# Mutating a minibinder against a tubulin/FtsZ domain protein

A phenylalanine on a target helix, flanked by valine and methionine, marked this binding site. The target was a eukaryotic tubulin/FtsZ 2-layer sandwich domain-containing protein, and the binder was a 93-residue minibinder. All structures and binding effects here were predicted by computation, not measured.

Target sequence: MSGVTTCLRFPGQLNSDLRKLAVNMVPFPRLHFFMVGFAPLTSRGAHSFRAVTVPELTQQMFDPKNMMAAADFRNGRYLTCSAIFRGKVSMKEVEDQMRNIQNKNSSYFVEWIPNNVQTALCSIPPRGLKMSSTFVGNSTAIQELFKRVGEQFTAMFRRKAFLHWYTGEGMDEMEFTEAESNMNDLVSEYQQYQDAGVDEEEEEYEEENPAEEE

Starting binder: GHLMRRLREFLRGFSKQLVAENLAEHPKDAKRLAAKVDLLFDGDEGEQDAATMSIRNAFDYYRAKGDEKASNALFSVLFTFQFFRSEKAEAEQ

Co-folded model of the target and the binder:
């Protein structure tokens, strides 16, 4: 449990929401990193956020530009995700819109985890807004972040390794190799789950190469 | 342990390098945020929370301005800290 709540450090309300969701959001213990989206964002434009509808909130919170992570969900698949709508919203309208998003984007959600998209409602709106939504997604696209950070990490280690001989700061090669290996293991595990079940769907799609065995 | 201290020190340096390289066009922010990186890795829980908030606020600011170089670097700092905490929690099991 400590790994789930320890890995995300956000101001109070978001951390509290994540702790409540943790059991359902972490199907595999090492894969506890999340993409978070908010709607509406204050930077969108002043005149639109007071009139935001449930379809608009739903579309905004899935928009990659509203995600805190610099990763595109279209390059991976959600293992699990949760949406929290705040304010006076119709449960039926929210359920319809969440179903619509899943139907239009079905390839971006794994099919082998049942009920992996959950929705919660809170009737109390955030201060200054009529309604809002928070999206939290555990996506295999997070491997892109590990790859990008890992490449920069390796490049800096190789530069600093020469300086280490002269300055005495930093990690030795064995310590670096362990950290790099752990990062690569996470990437491999994300990729394994991204590919799970895909060969069946991909063979019915177009002439893409079949996925490797999971 | 020795490994966690060395990893912390290395990831702190890595994170400061990300700030220095990617916010070079914003030297006052680069200096301020480098100090926040020190608190992020070396501070107590309260200092870590405040540093996280400062770095997140800067990420939101640069993302809103369309400065992807700065915003991506600041996110990578936060992500690197999350990775460190995950490794620390794993080692303590």
């Amino acid at each position: 449990m400590s790994g789930v709540t320890t890995c995300l450090r956000f101001p109070g309300q978001l951390n509290s929401d994540l702790r409540k969701l943790a059991v359902n959001m972490v199907p595999f213990p090492r894969l506890h990193f999340f993409m978070v989206g908010f709607a509406p964002l204050t930077s969108r434009g002043a005149h639109s956020f007071r009139a935001v509808t449930v379809p608009e909130l739903t579309q905004q919170m899935f928009d990659p530009k509203n995600m805190m992570a610099a990763a595109d969900f279209r390059n991976g698949r959600y293992l699990t995700c949760s949406a929290i709508f705040r304010g006076k919203v119709s449960m039926k309208e929210v359920e319809d819109q969440m179903r619509n998003i899943q139907n239009k984007n079905s390839s971006y959600f794994v099919e082998w985890i049942p009920n992996n998209v959950q929705t919660a409602l809170c009737s109390i709106p955030p201060r200054g807004l009529k309604m809002s939504s928070t999206f939290v997604g555990n996506s295999t696209a997070i491997q892109e972040l590990f790859k990008r950070v890992g490449e920069q990490f390796t490049a800096m280690f190789r530069r600093k390794a020469f300086l280490h001989w002269y300055t005495g700061e930093g990690m030795d090669e064995m310590e670096f190799t362990e950290a790099e290996s752990n990062m690569n293991d996470l990437v491999s595990e994300y990729q394994q789950y991204q590919d799970a079940g895909v060969d069946e769907e991909e063979e019915e799609y177009e002439e893409e190469n079949p996925a490797e065995e999971e | 342990g020795h490994l966690m201290r060395r990893l912390r020190e290395f990831l702190r340096g890595f994170s400061k390098q990300l700030v220095a390289e990617n916010l070079a066009e914003h030297p006052k922010d680069a200096k301020r945020l480098a100090a926040k990186v020190d608190l992020l890795f070396d501070g107590d829980e309260g200092e870590q929370d405040a540093a996280t908030m400062s770095i997140r606020n800067a990420f939101d600011y640069y993302r809103a301005k369309g400065d992807e170089k700065a915003s991506n670097a600041l996110f990578s700092v936060l992500f690197t800290f999350q990775f460190f905490r995950s490794e620390k929690a794993e080692a303590e099991q």

Binder helix 1 covered that phenylalanine, Phe153. Helix 3 met the target loops carrying Arg9 and Met68, while helix 4 lay against target Phe33, Leu145 and Phe146. Each binder mutant was built on and compared with the baseline, the best design up to that point.

## L3R

L3R was predicted to make the binder more potent than the starting design. Leu3 had rested against target Glu175; arginine kept that contact and added a salt bridge to Glu178. A positive charge probably suited this acidic patch, and the mutation was kept.

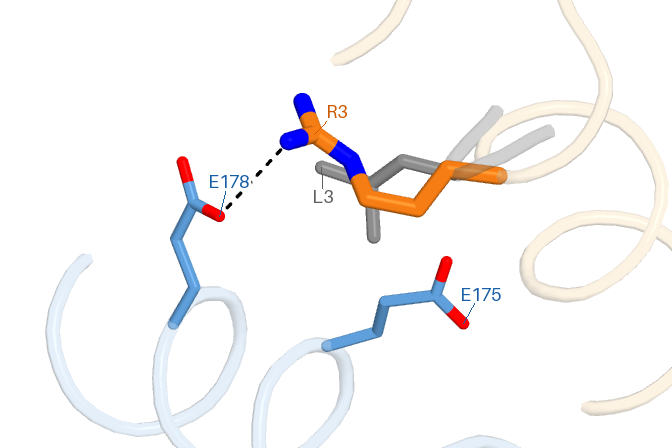
L3R beside target Glu175 and Glu178, with the old side chain gray, the new one orange and target residues blue. The close-ups each come from a single predicted structure, whose polar contacts are dashed; only those that persist from model to model count as bonds in the text.

## F59I/F79V

Modelled target engagement improved with F59I/F79V, which became the baseline. Binder position 59 lost its contact with target Met68. Val79 gave up target Phe33 and Ile142 but retained Leu145, Phe146 and Val149, while binder Ser76 gained a hydrogen bond to target Gln152. A smaller residue may have let helix 4 settle better, though neither mutation was tested alone.

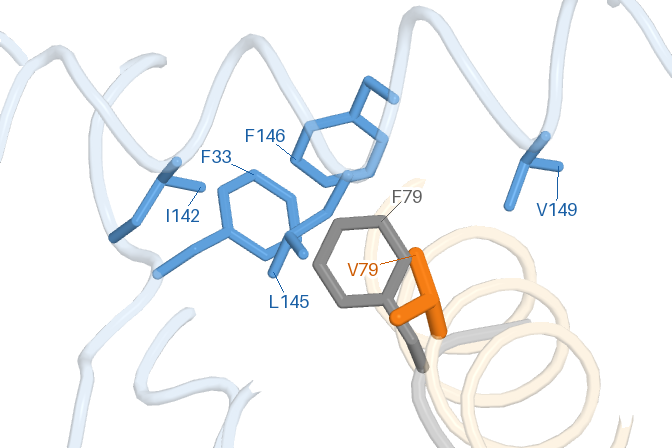
F79V with target Phe33, Ile142, Leu145, Phe146 and Val149.

## I59F

After I59F, predicted affinity held. The restored phenylalanine reached target Ala70, whereas isoleucine had lacked a stable partner. That small contact apparently added little, so Ile59 stayed.

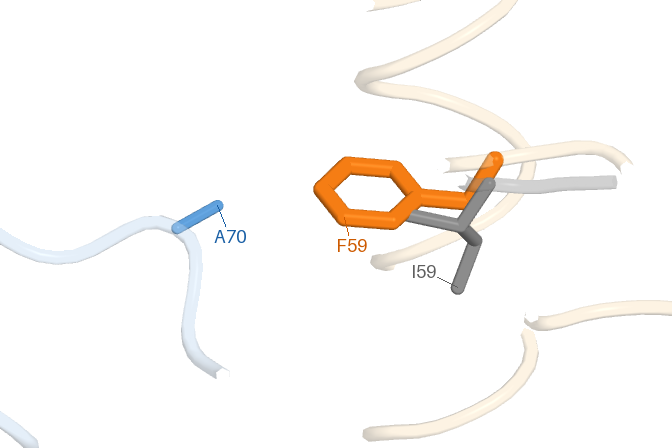
I59F beside target Ala70.

## F14N/D49Q

Against the baseline, F14N/D49Q was computed to bind far worse and was dropped. Asn14 still touched target Phe153 and Met156 but lost Val149 and Gln152. Gln49 gave up the salt bridge to target Arg9, and the binder shifted. Both a polar amide in a hydrophobic patch and the missing charge could have contributed.

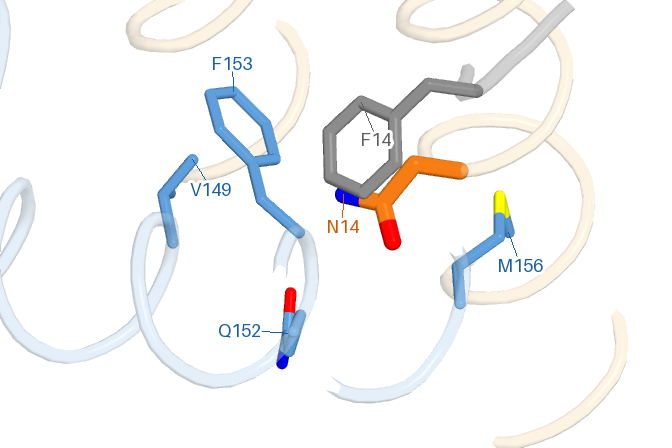
F14N with target Val149, Gln152, Phe153 and Met156.

## F10I/F75Q

The predictions placed F10I/F75Q above the baseline, and both mutations were carried forward. Ile10 kept target Phe153 and Met171, trading Phe176 for Tyr166 and Glu175. Phe75 had leaned on target Ala69 and Leu145, whereas glutamine only grazed the Met68 loop and Arg148. Neither position seemed to need a ring, but the contacts left the gain unexplained.

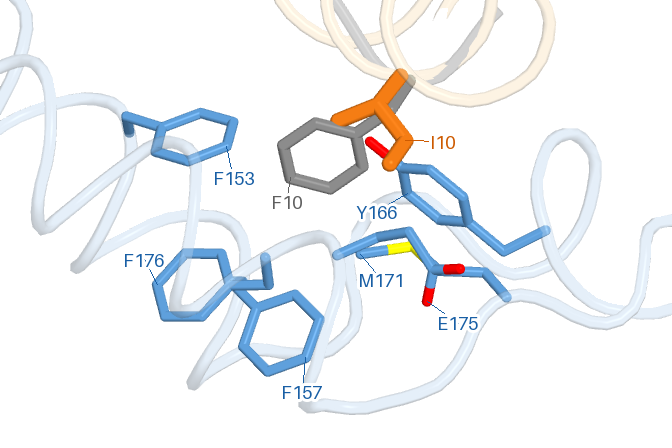
F10I among target Phe153, Tyr166, Met171, Glu175 and Phe176.

## F14L/F83L

F14L/F83L was expected to leave the binder far less potent and was discarded. Phe14 had covered the patch around target Phe153, and Phe83 had met target Phe146, Asn182 and Met183. The mutant could not be placed reliably, so its contacts were unknown. Leucine may have been too small at one or both sites.

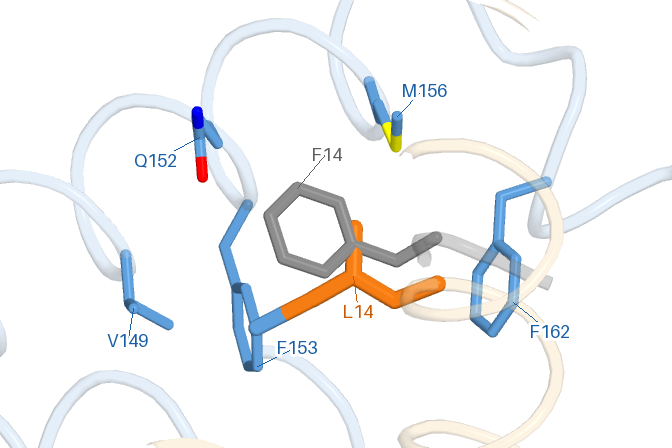
F14L with target Val149, Gln152, Phe153, Met156 and Phe162.

## R56W/S76W

With R56W/S76W, modelled engagement was comparable to the baseline, which stood. Trp56 lost a hydrogen bond to the backbone of target Met68 but lay against Pro11, Phe38 and Met68. Trp76 replaced the hydrogen bond to target Gln152 with packing along that helix. Added surface may have offset the lost bonds.

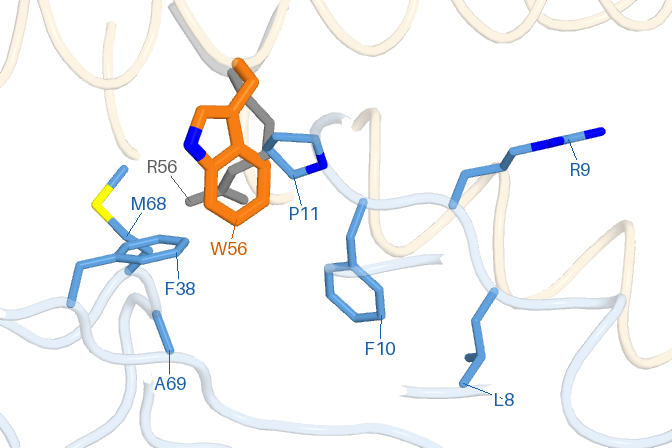
R56W near target Phe10, Pro11, Phe38 and Met68.

## I10L/V79I

Predicted affinity stayed about the same after I10L/V79I, and neither mutation was kept. Leu10 retained target Phe153 and Glu175, exchanging Tyr166 and Met171 for Phe176. Ile79 had the same partners as valine. Both sites appeared to tolerate similar aliphatic residues.

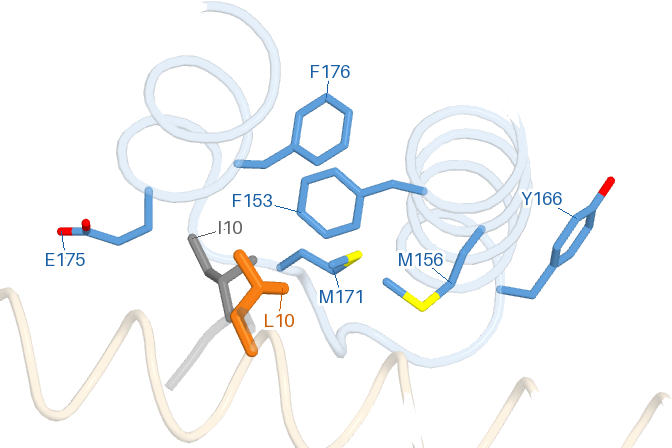
I10L among target Phe153, Tyr166, Met171, Glu175 and Phe176.

## Q17E/R56Y

Q17E/R56Y came out equivalent to the baseline in computed binding and was not adopted. Glu17 left target Met156 and Trp165 and only brushed Arg159. Tyr56 stayed against target Met68, without arginine's backbone hydrogen bond or its contact with target Phe10. These interactions seemed dispensable, or were offset by a new bond from binder Arg63 to the target backbone.

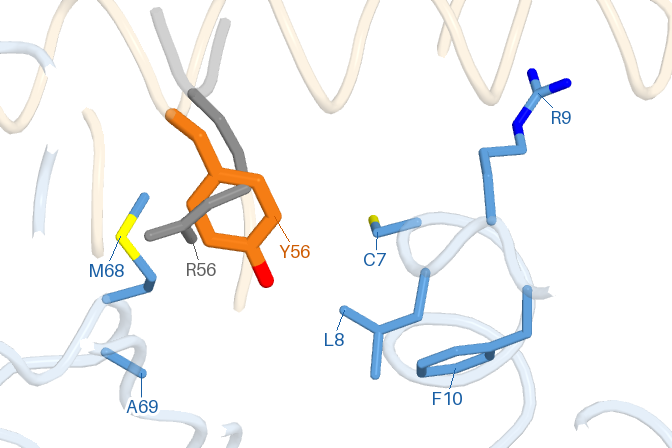
R56Y near target Arg9, Phe10, Met68 and Ala69.

## S76N/E87T

The calculations put S76N/E87T below the baseline, so it was set aside. Asn76 touched target Val149 instead of hydrogen bonding to Gln152, and Thr87 lost glutamate's bond to target Asn182. Either missing bond could have accounted for the decline.

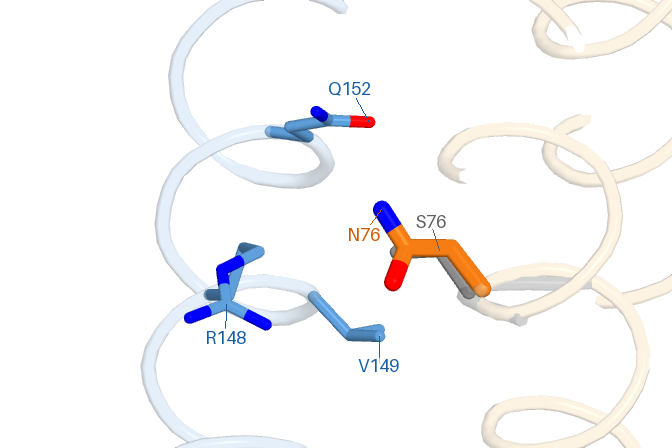
S76N beside target Arg148, Val149 and Gln152.

## D49F/E90D

D49F/E90D was predicted to render the binder less potent and was not retained. Phe49 found nothing to replace the salt bridge to target Arg9, while Asp90 settled against target Arg30, which glutamate had only skimmed. The binder also moved, so the cost may have extended beyond the lost charge pair.

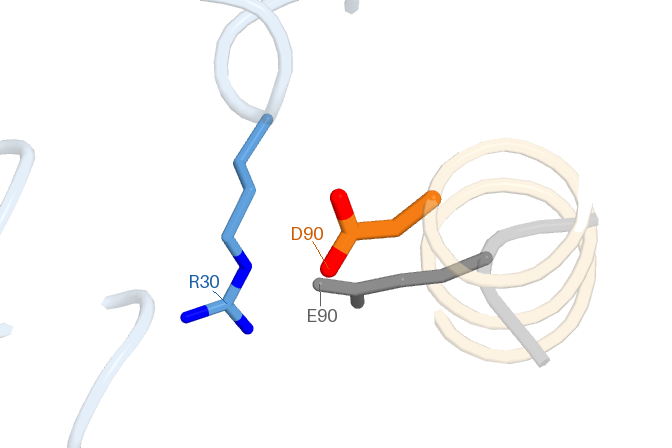
E90D beside target Arg30.

## R3L/R63K

Modelled engagement fell with R3L/R63K, and both arginines stayed. Leu3 returned to target Glu175 and forfeited the Glu178 salt bridge. Lys63 bonded to the backbone of target Met67, where arginine had made only slight contact. The earlier L3R result suggested that position 3 was the likelier cause.

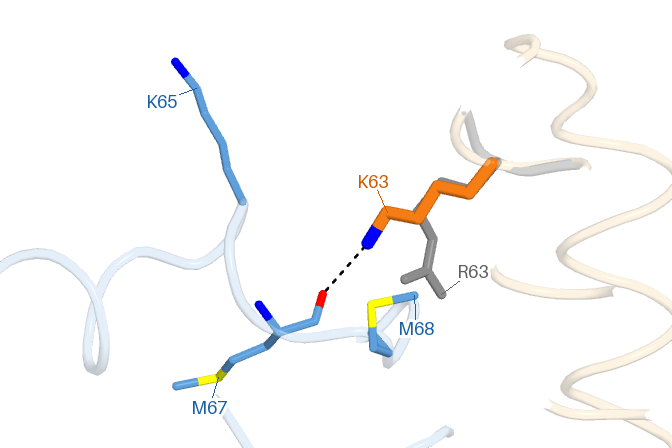
R63K with target Lys65, Met67 and Met68.

## D49G/S86Q

As a result of D49G/S86Q, predicted affinity decreased, and the baseline stood. Gly49 lost the salt bridge to target Arg9 and may have loosened helix 3, since glycine favors flexibility. Gln86 exchanged serine's hydrogen bond to target His32 for one to the Arg30 backbone. Their effects could not be separated.

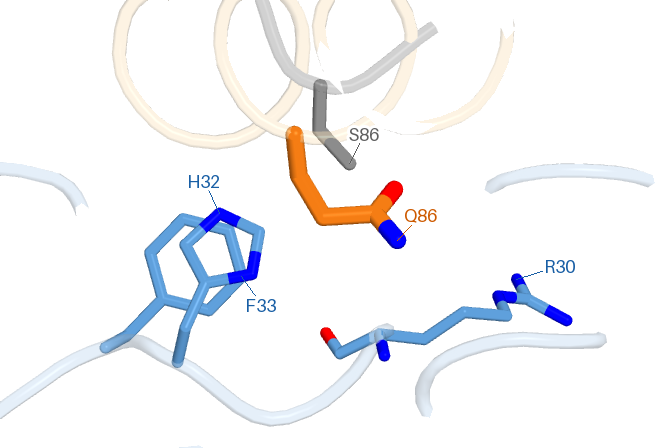
S86Q with target Arg30, His32 and Phe33.

## E21Y/E87W

Compared with the baseline, E21Y/E87W was computed to bind worse and was dropped. Tyr21 lost the salt bridge to target Arg159. Trp87 spread over target Glu178, Ala179 and Asn182 but no longer hydrogen bonded to the last. Aromatic bulk apparently did not repay the lost polar pairings.

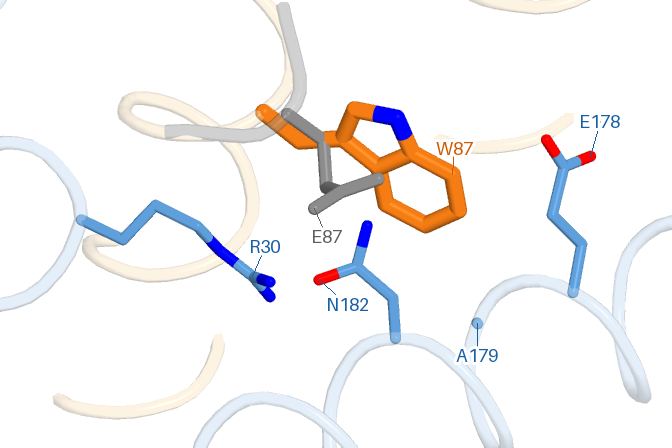
E87W with target Arg30, Glu178, Ala179 and Asn182.

## E9K

The predictions set E9K level with the baseline, so Glu9 remained. Glutamate had lacked a lasting partner, whereas lysine engaged target Tyr166 and formed a salt bridge with Glu169. Binder Glu45 and Asp49 meanwhile lost their bridges to target Arg9, perhaps cancelling the gain.

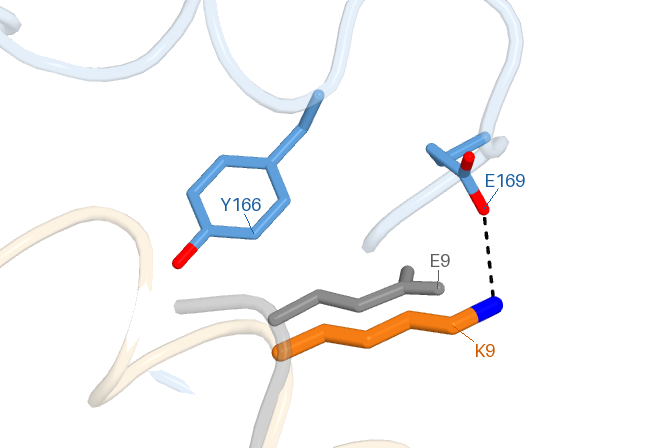
E9K beside target Tyr166 and Glu169.

## M53V/A64D

M53V/A64D was expected to leave the binder about equally potent and was not kept. Val53 lost methionine's contact with target Pro11, and binder position 64 had no consistent target partner before or after. Neither position seemed to contribute much.

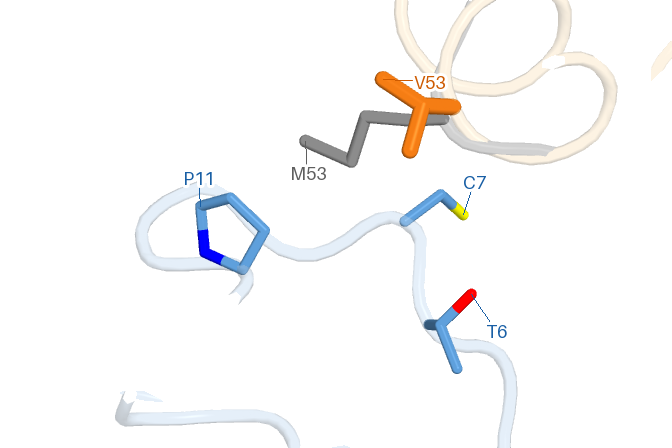
M53V near target Thr6, Cys7 and Pro11.

## R56Y

R56Y alone had little effect on modelled engagement, and Arg56 stayed. Tyrosine lay against target Pro11 and Met68, giving up Phe10 and the Met68 backbone bond. This again suggested that a large aromatic residue could stand in for arginine.

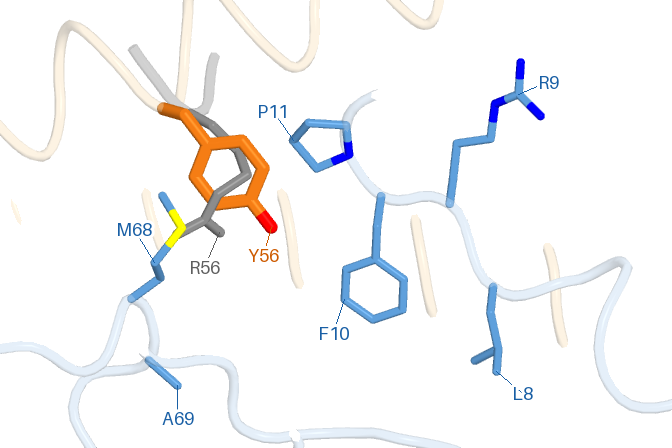
R56Y with target Phe10, Pro11, Met68 and Ala69.

## I59F/D60V

With I59F/D60V, predicted affinity increased, and both mutations were kept. Ile59 and Asp60 had scarcely engaged the target. Now Phe59 covered target Met68, Ala69 and Ala70, Val60 joined it on Met68, and binder Arg63 bonded to the backbone of target Lys65 and Met67. I59F alone had been neutral on an earlier baseline, so the gain may have depended on Val60 or on the intervening mutations.

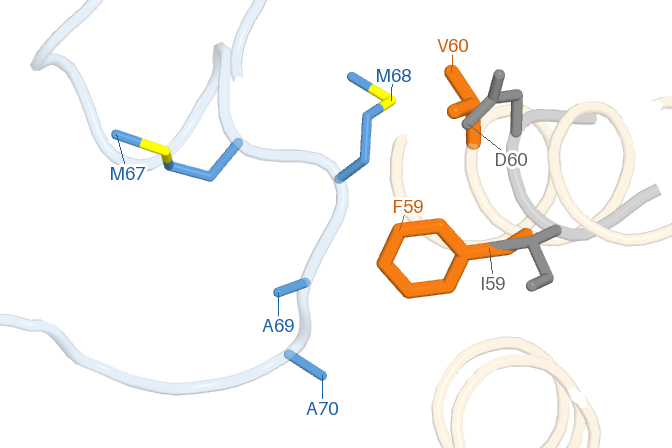
I59F/D60V against target Met67, Met68, Ala69 and Ala70.

## What the target wanted from a binder

The best design carried L3R/F10I/D60V/F75Q/F79V and was predicted to bind far better than the start.

Final binder: GHRMRRLREILRGFSKQLVAENLAEHPKDAKRLAAKVDLLFDGDEGEQDAATMSIRNAFVYYRAKGDEKASNALQSVLVTFQFFRSEKAEAEQ

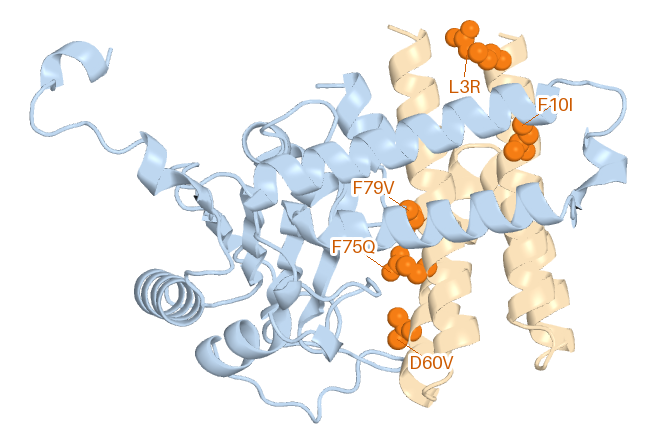
The whole final complex, with the target pale blue, the binder pale orange and side chains that differ from the start as orange spheres.

The predictions favored a hydrophobic center, with binder Phe14 against target Phe153 and binder Phe83 against target Phe146. Both large setbacks replaced Phe14, each alongside another mutation. Medium-sized aliphatic residues sufficed at binder positions 10 and 79, as did glutamine at 75. Nonpolar residues at 59 and 60 suited the target's Met68 loop, while position 56 accepted arginine, tyrosine or tryptophan.

Around that center, the predictions favored complementary polar residues. Binder Arg3 helped near the target's acidic helix, although its salt bridge was absent from the final model. Binder Glu21 and Asp49 paired with target Arg159 and Arg9, and binder Ser76, Ser86 and Glu87 hydrogen bonded to target Gln152, His32 and Asn182, respectively. On the evidence of double mutants, the changes to avoid were shrinking the two central phenylalanines, removing the charge at position 49, and giving up several polar pairings at once.